The starting design is a 65-residue minibinder with two helices joined by an acidic loop, both lying against a largely helical target, the DUSAM domain-containing protein of Corallococcus sicarius.

Target: MAEDVDWEEVRRLAARVEAGEALTLTSDVRELLLRAARQVAIPDADALVAVNDVATATTLLREARARIREGSIRLSRTRLRADDLARNGDVAGARKLLEDLLAVEEIPLYRELAEIELEGLD

Starting design: MISYREFLRLRFEKLFLAIIEIDKKFDEESDDDDDDESEPELESKVDKLFSQFINDIDKFEKKNK

A model of the two together, with the target as the first chain:
């Protein structure tokens, strides 16, 4: 079941906050934050509390943005290393790197991408 | 007319090829040994490429509702 992936809007909103703009906590912003929190494995109980106050909602936004960014870098580095190993004939090593990532990765989209790459290592 | 999983495979491969090209470019330009500072720029470019990739996923999902 696909949810809207509004991570570009999360990125833009987080950039405005980092430039000093105060977060305006509209219903659209609350819903964006709750979707983003689920998509980056922040517990719903924590997110539901956070979106009731501007200060905690701002912290939630920053956390969601950080998880998106850090996860993309983590996945990219893992795939670069796995690709290098596989191209040098070490398919078992490449598989292990992707499996090690999956053992700790909680973000559903990044898990699915890692699984797709793991399936491609035949 | 492709499935969601096939779309992800194709677009992630395209994204990864772009990441490889950026990584190669930084290796070619940065022969100096004093420069861990280029790593944040590389990470920023990777982050931006992923944002574009995510936007493509969103567009695909909206077309196939």
């Amino acid at each position: 079941m696909a949810e809207d992936v509004d991570w570009e809007e999360v990125r833009r909103l987080a950039a405005r906050v980092e430039a000093g703009e105060a977060l305006t906590l509209t219903s659209d912003v609350r819903e964006l934050l709750l979707r983003a929190a689920r998509q980056v494995a922040i517990p719903d109980a924590d997110a539901l509390v956070a979106v009731n106050d501007v200060a905690t909602a701002t912290t939630l936004l920053r956390e969601a943005r950080a998880r998106i960014r850090e996860g993309s870098i983590r996945l990219s580095r893992t795939r670069l290393r796995a690709d290098d190993l596989a191209r040098n004939g070490d398919v078992a090593g490449a598989r292990k790197l992707l499996e090690d990532l999956l053992a700790v990765e909680e973000i559903p989209l990044y898990r699915e991408l890692a699984e797709i790459e793991l399936e491609g290592l035949d | 007319m492709i499935s969601y999983r096939e779309f992800l495979r194709l677009r992630f491969e395209k994204l990864f090829l772009a990441i490889i090209e950026i990584d190669k470019k930084f290796d070619e330009e940065s022969d100096d040994d004093d420069d861990d500072e280029s790593e944040p720029e590389l990470e920023s470019k990777v982050d931006k490429l992923f944002s574009q990739f995510i936007n493509d996923i969103d567009k695909f999902e909206k077309k196939n509702k």

On helix 1, the binder's Leu8, Phe12 and Phe16 rest along a target surface running from Ile116 to Leu80. On helix 2, its Phe50, Phe53, Ile54 and Ile57 cover target Tyr110, Leu113, Trp7 and Leu109, while its Glu43 and Asp47 pair with target arginines. All structures and binding outcomes here are computed rather than measured. Each variant is compared with the parent sequence, the best design up to that point.

Tryptophan in place of Leu8, with aspartate in place of Glu39, likely disfavors complex formation strongly. No reliable pose emerges. The indole may crowd target Glu112 and Ile116, where leucine fits, or the shorter acid may fall short of target Arg77.

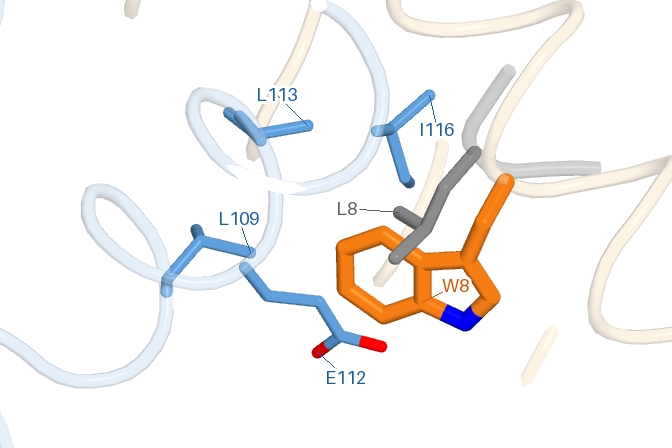
Tryptophan in place of Leu8, overlaid on the parent pose near target Glu112 and Ile116, with the old side chain gray, the new one orange and target residues blue. Dashes in these pictures mark polar contacts in a single prediction; only those that persist from model to model count as bonds in the text.

Assuming the binder acquires isoleucine in place of Arg5 and methionine in place of Phe16, the complex is predicted to be far less stable. Its geometry is uncertain. Isoleucine cannot reproduce arginine's salt bridges to target Glu112 and Glu119, and methionine lacks the flat ring that lay against target Arg79, Leu80 and Asp83.

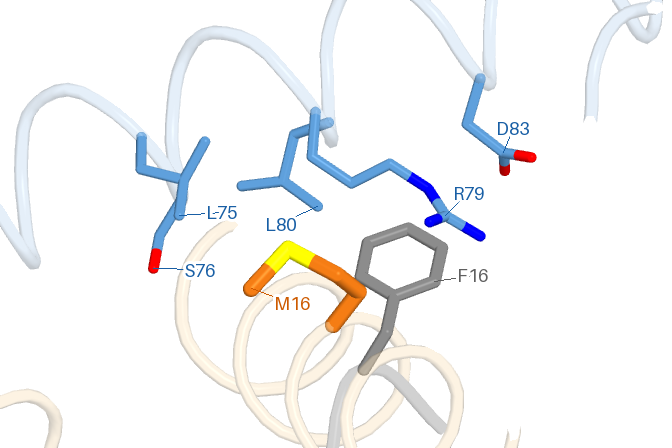
Methionine in place of Phe16, near target Arg79, Leu80 and Asp83.

The variant with tryptophan in place of Tyr4, methionine in place of Arg9, asparagine in place of Glu13 and aspartate in place of Glu61 is predicted to be sharply affinity-lowering. Met9 adds packing on target Leu113, and Asn13 trades the salt bridge to target Arg79 for a hydrogen bond. The binder shifts, pulling its Leu8 off target Ile116, and no single substitution can be blamed.

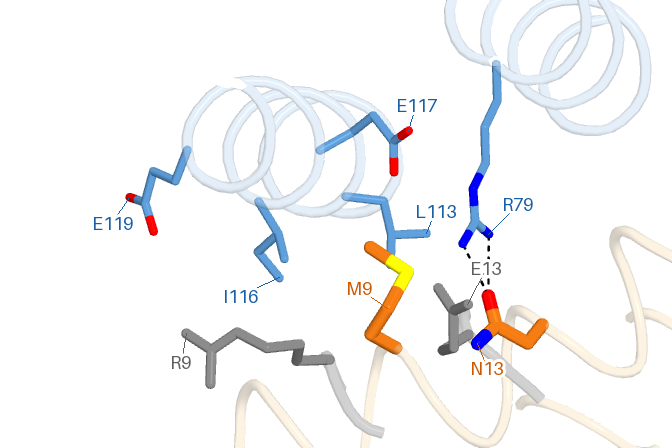
Methionine in place of Arg9 and asparagine in place of Glu13, near target Arg79, Leu113 and Ile116.

When introduced into this binder, asparagine in place of Phe53 severely impairs predicted binding. The small polar side chain loses the ring's contact with target Leu113, and the pose moves, taking the binder's Phe12 away from target Leu75 and Arg79. Hydrophobic bulk here appears to keep both helices seated.

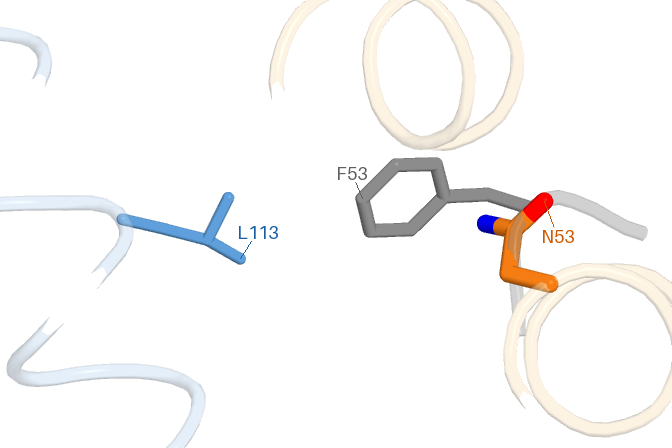
Asparagine in place of Phe53, beside target Leu113.

Combining phenylalanine in place of Tyr4, lysine in place of Arg9, methionine in place of Phe16 and asparagine in place of Lys62 likely disfavors complex formation heavily. The model finds no dependable placement. Tyr4 and Lys62 only graze the target in the parent, so suspicion falls on losing the ring over target Leu80 again, though that change is not isolated.

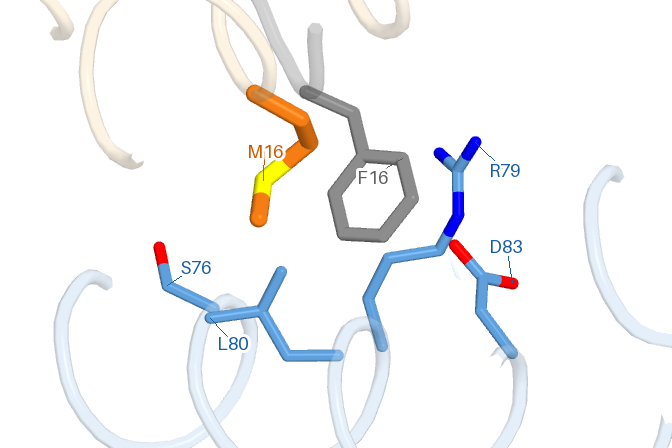
Methionine in place of Phe16, with target Ser76, Arg79, Leu80 and Asp83.

With isoleucine in place of Arg9, glutamine in place of Phe16, valine in place of Ile20 and arginine in place of Ser51, the complex is expected to be much less stable. The pose is again unresolved. Glutamine may cover target Leu80 poorly, and Arg51 puts a positive charge where serine hydrogen-bonded to target Arg11.

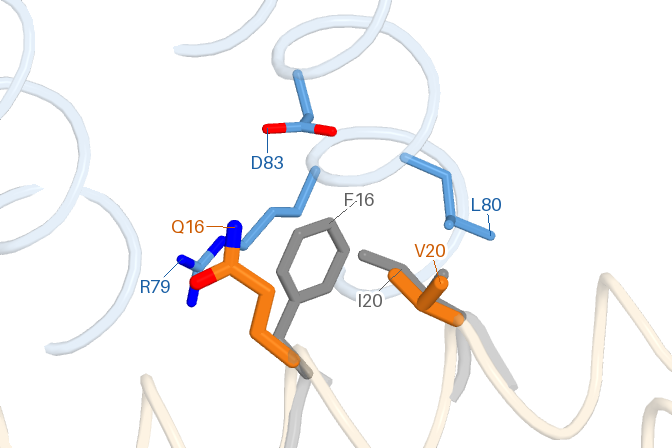
Glutamine in place of Phe16 and valine in place of Ile20, overlaid on the parent pose near target Arg79, Leu80 and Asp83.

The variant with lysine in place of Asn55 is predicted to be affinity-enhancing. Asparagine makes no lasting contact, whereas the longer lysine lies against target Glu8. Its positive charge probably suits this acidic stretch, despite the nearby target Arg12. This becomes the parent sequence.

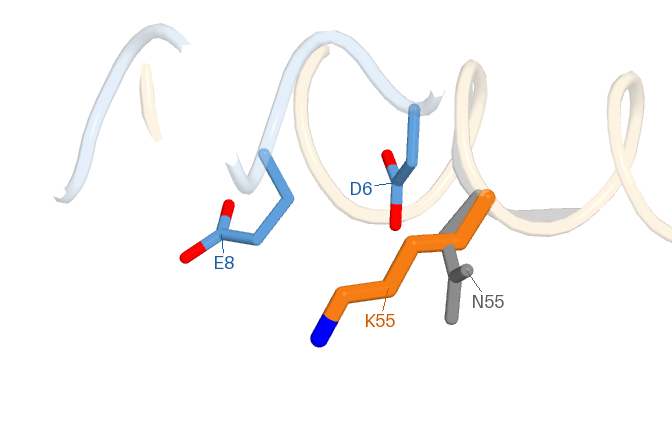
Lysine in place of Asn55, near target Asp6 and Glu8.

Introducing arginine in place of Tyr4 and isoleucine in place of Val46 improves modelled binding. Where tyrosine scarcely reached the target, Arg4 takes over the salt bridge to target Glu112 from the binder's Arg5. Isoleucine, one carbon larger than valine, turns a glancing contact into packing on target Ser72, Ile73 and Ser76. Either could account for the gain, and both are carried forward.

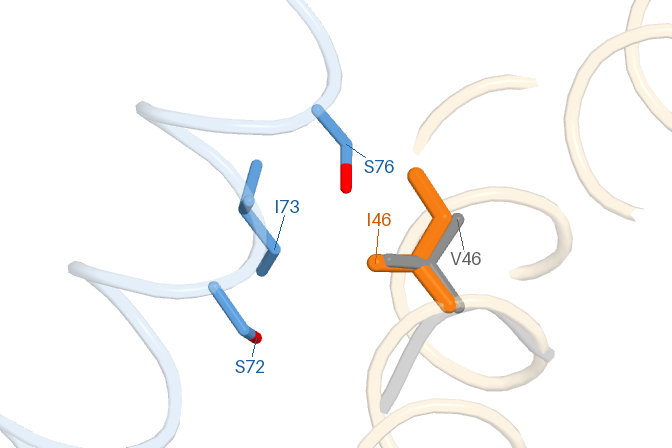
Isoleucine in place of Val46, beside target Ser72, Ile73 and Ser76.

Serine in place of Asp34, with aspartate in place of Glu43, likely leaves complex formation about the same. Loop position 34 stays clear of the target, and the shorter Asp43 still reaches target Ile73 and pairs with target Arg77. The parent is retained.

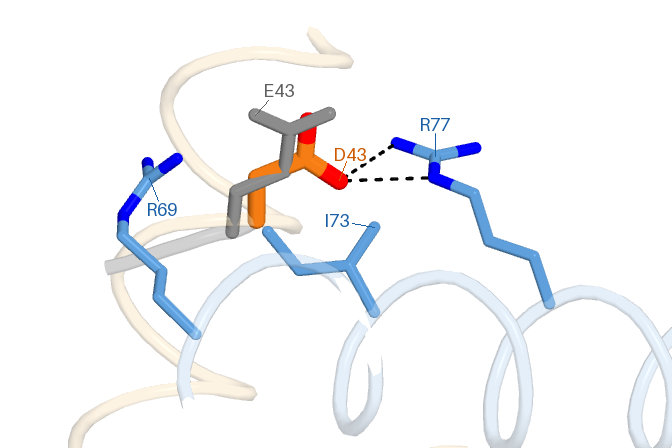
Aspartate in place of Glu43, near target Arg69, Ile73 and Arg77.

If the binder acquires lysine in place of Arg5, serine in place of Glu13, lysine in place of Ile46 and glutamate in place of Asp47, the modelled complex is far less stable. Lys5 preserves arginine's contacts, but Ser13 only hydrogen-bonds to target Arg79, and Glu47 loses the parent's salt bridge to target Arg11. Lys46 abandons the packing around target Ile73, plausibly because a cation is ill-suited to a patch flanked by arginines.

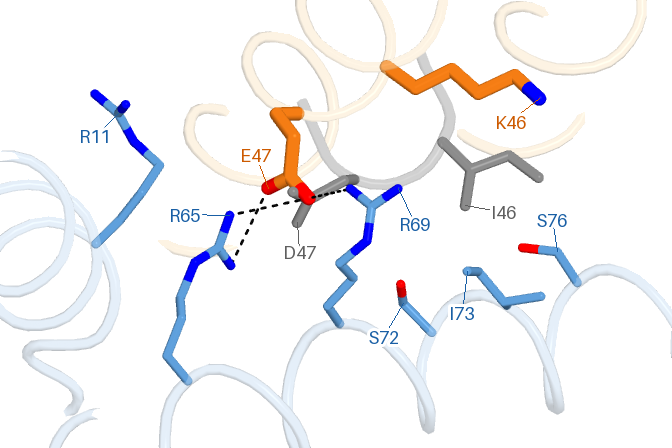
Lysine in place of Ile46 and glutamate in place of Asp47, near target Arg11, Arg65, Arg69 and Ile73.

The variant with glutamate in place of Asp47 and aspartate in place of Glu61 is computed to be affinity-lowering. Glu47 holds target Arg65 and Arg69 but misses Arg11, and the neighboring Ile46 slips off target Ser72. Asp61 loses a faint contact with the target's N-terminus. Either substitution may be responsible.

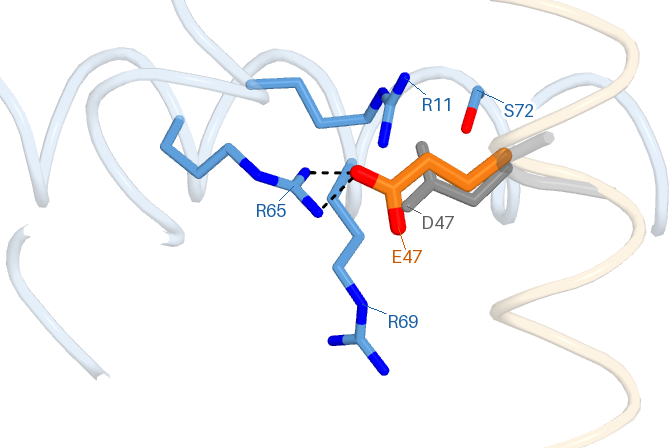
Glutamate in place of Asp47, near target Arg11, Arg65 and Arg69.

Introducing glutamine in place of Arg5, leucine in place of Ile20, leucine in place of Phe50 and tyrosine in place of Lys55 greatly impairs predicted binding. Leu50 leaves target Leu75 and Tyr110 for Ile68 and Arg69, Tyr55 loses target Glu8, and Gln5 reduces the salt bridge with target Glu119 to a hydrogen bond. New packing by Leu20 on target Ser76 and Leu80 evidently does not compensate.

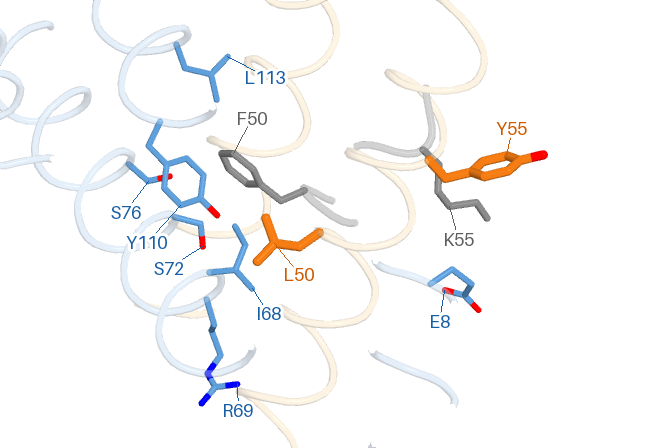
Leucine in place of Phe50 and tyrosine in place of Lys55, with target Glu8, Ile68, Arg69 and Tyr110.

Phenylalanine in place of Arg9, glutamate in place of Phe12, tyrosine in place of Asp23 and aspartate in place of Glu39 together likely disfavor complex formation strongly. No trustworthy pose remains. Glu12 is the likeliest cause, since it puts a negative charge where the ring sat against target Leu75, Leu113 and Glu117.

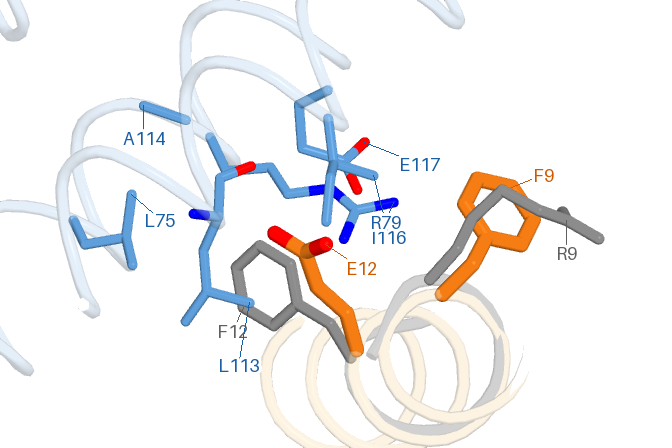
Phenylalanine in place of Arg9 and glutamate in place of Phe12, overlaid on the parent pose near target Leu75, Leu113, Ile116 and Glu117.

Assuming lysine in place of Arg4 and proline in place of Asp58, the complex is expected to be less stable. Lysine fails to maintain the salt bridge to target Glu112. Proline loses aspartate's hydrogen bond to the backbone of target Val5 and may also distort helix 2.

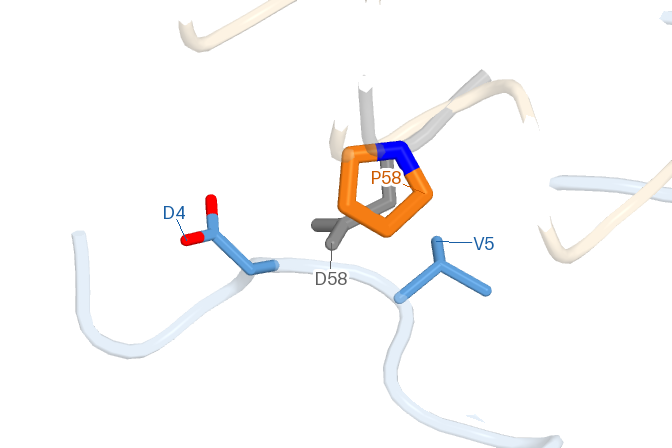
Proline in place of Asp58, near target Asp4 and Val5.

The variant with lysine in place of Arg9, glycine in place of Glu13, methionine in place of Lys48 and tyrosine in place of Asp58 is predicted to be roughly affinity-preserving. Lys9 still lies on target Ile116, and position 48 stays peripheral. Gly13 and Tyr58 give up a salt bridge to target Arg79 and a hydrogen bond to target Val5, but remove acids near target Glu117 and Asp4, and Tyr58 packs on the latter. These effects may cancel, and the parent stays.

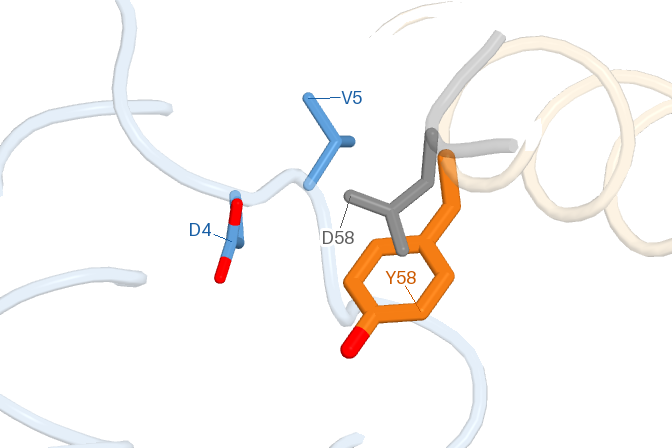
Tyrosine in place of Asp58, beside target Asp4 and Val5.

In this binder, alanine in place of Asp47 with tyrosine in place of Ile57 impairs modelled binding. Alanine still touches target Arg69 but cannot form salt bridges with it, Arg11 or Arg65. Tyr57 keeps the contact with target Leu109, so the missing charge is the more probable explanation.

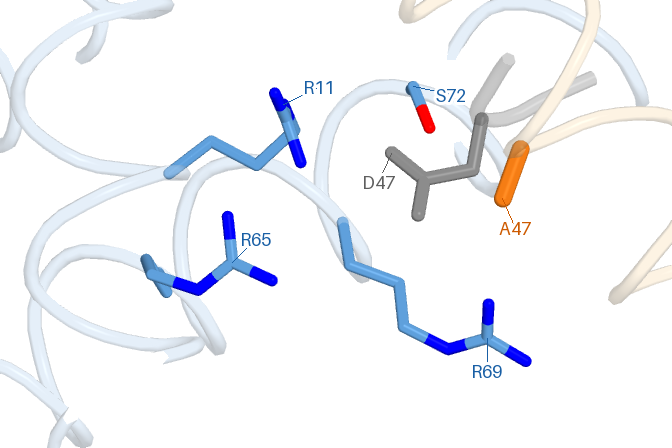
Alanine in place of Asp47, near target Arg11, Arg65 and Arg69.

Histidine in place of Phe16, aspartate in place of Glu43, glutamate in place of Asp47 and isoleucine in place of Glu61 together likely favor complex formation. His16 keeps a ring against target Arg79 and Leu80 and adds a hydrogen bond to target Asp83. Ile61 packs on target Ala2, while the binder's Lys62 and Lys65 gain salt bridges to target Asp6 and Asp4. Asp43 retains its contacts and Glu47 again misses target Arg11, so the gain plausibly comes from positions 16 and 61. All four are kept.

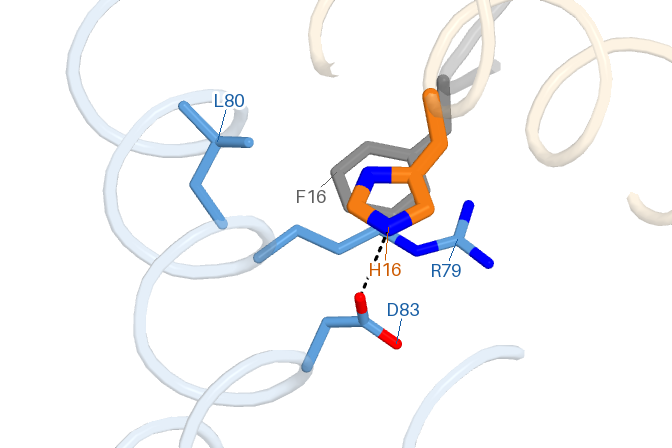
Histidine in place of Phe16, beside target Arg79, Leu80 and Asp83.

This variant is the best overall, with a confidently modelled interface and far better predicted binding than the starting design.

Final design: MISRREFLRLRFEKLHLAIIEIDKKFDEESDDDDDDESEPELDSKIEKLFSQFIKDIDKFIKKNK

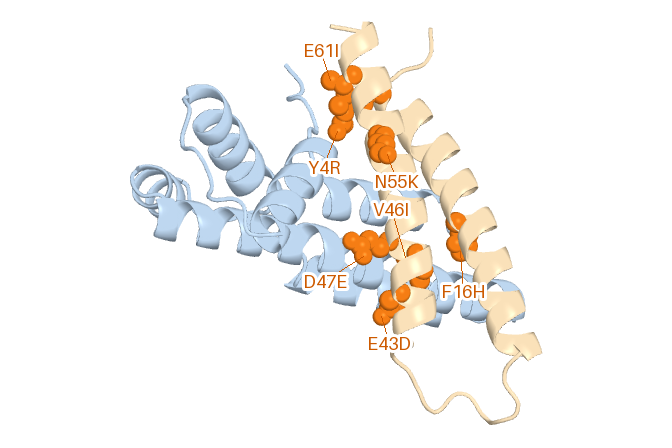
The whole final complex, with the target pale blue, the binder pale orange and side chains that differ from the start as orange spheres.

Against this target, the predictions favor aromatic side chains at binder positions 12, 50 and 53, covering target Leu75, Tyr110 and Leu113, with aliphatic ones at 8, 46, 54 and 57. Position 16 appears to need a ring, and histidine offers a hydrogen bond as well. Around this core, they favor complementary charge: arginines at 4 and 5 for target Glu112 and Glu119, acids at 43 and 47 for target Arg77, Arg65 and Arg69, and lysines at 55, 62 and 65, alongside a nonpolar residue at 61, for the acidic N-terminal stretch. They argue against polar or charged side chains at 12, 46 and 53, a smaller residue at 50, tryptophan at 8, an uncharged residue at 47 and proline within helix 2. Of these preferences, only those at 53 and 55 rest on single substitutions, and the others are inferred from combinations and modelled contacts.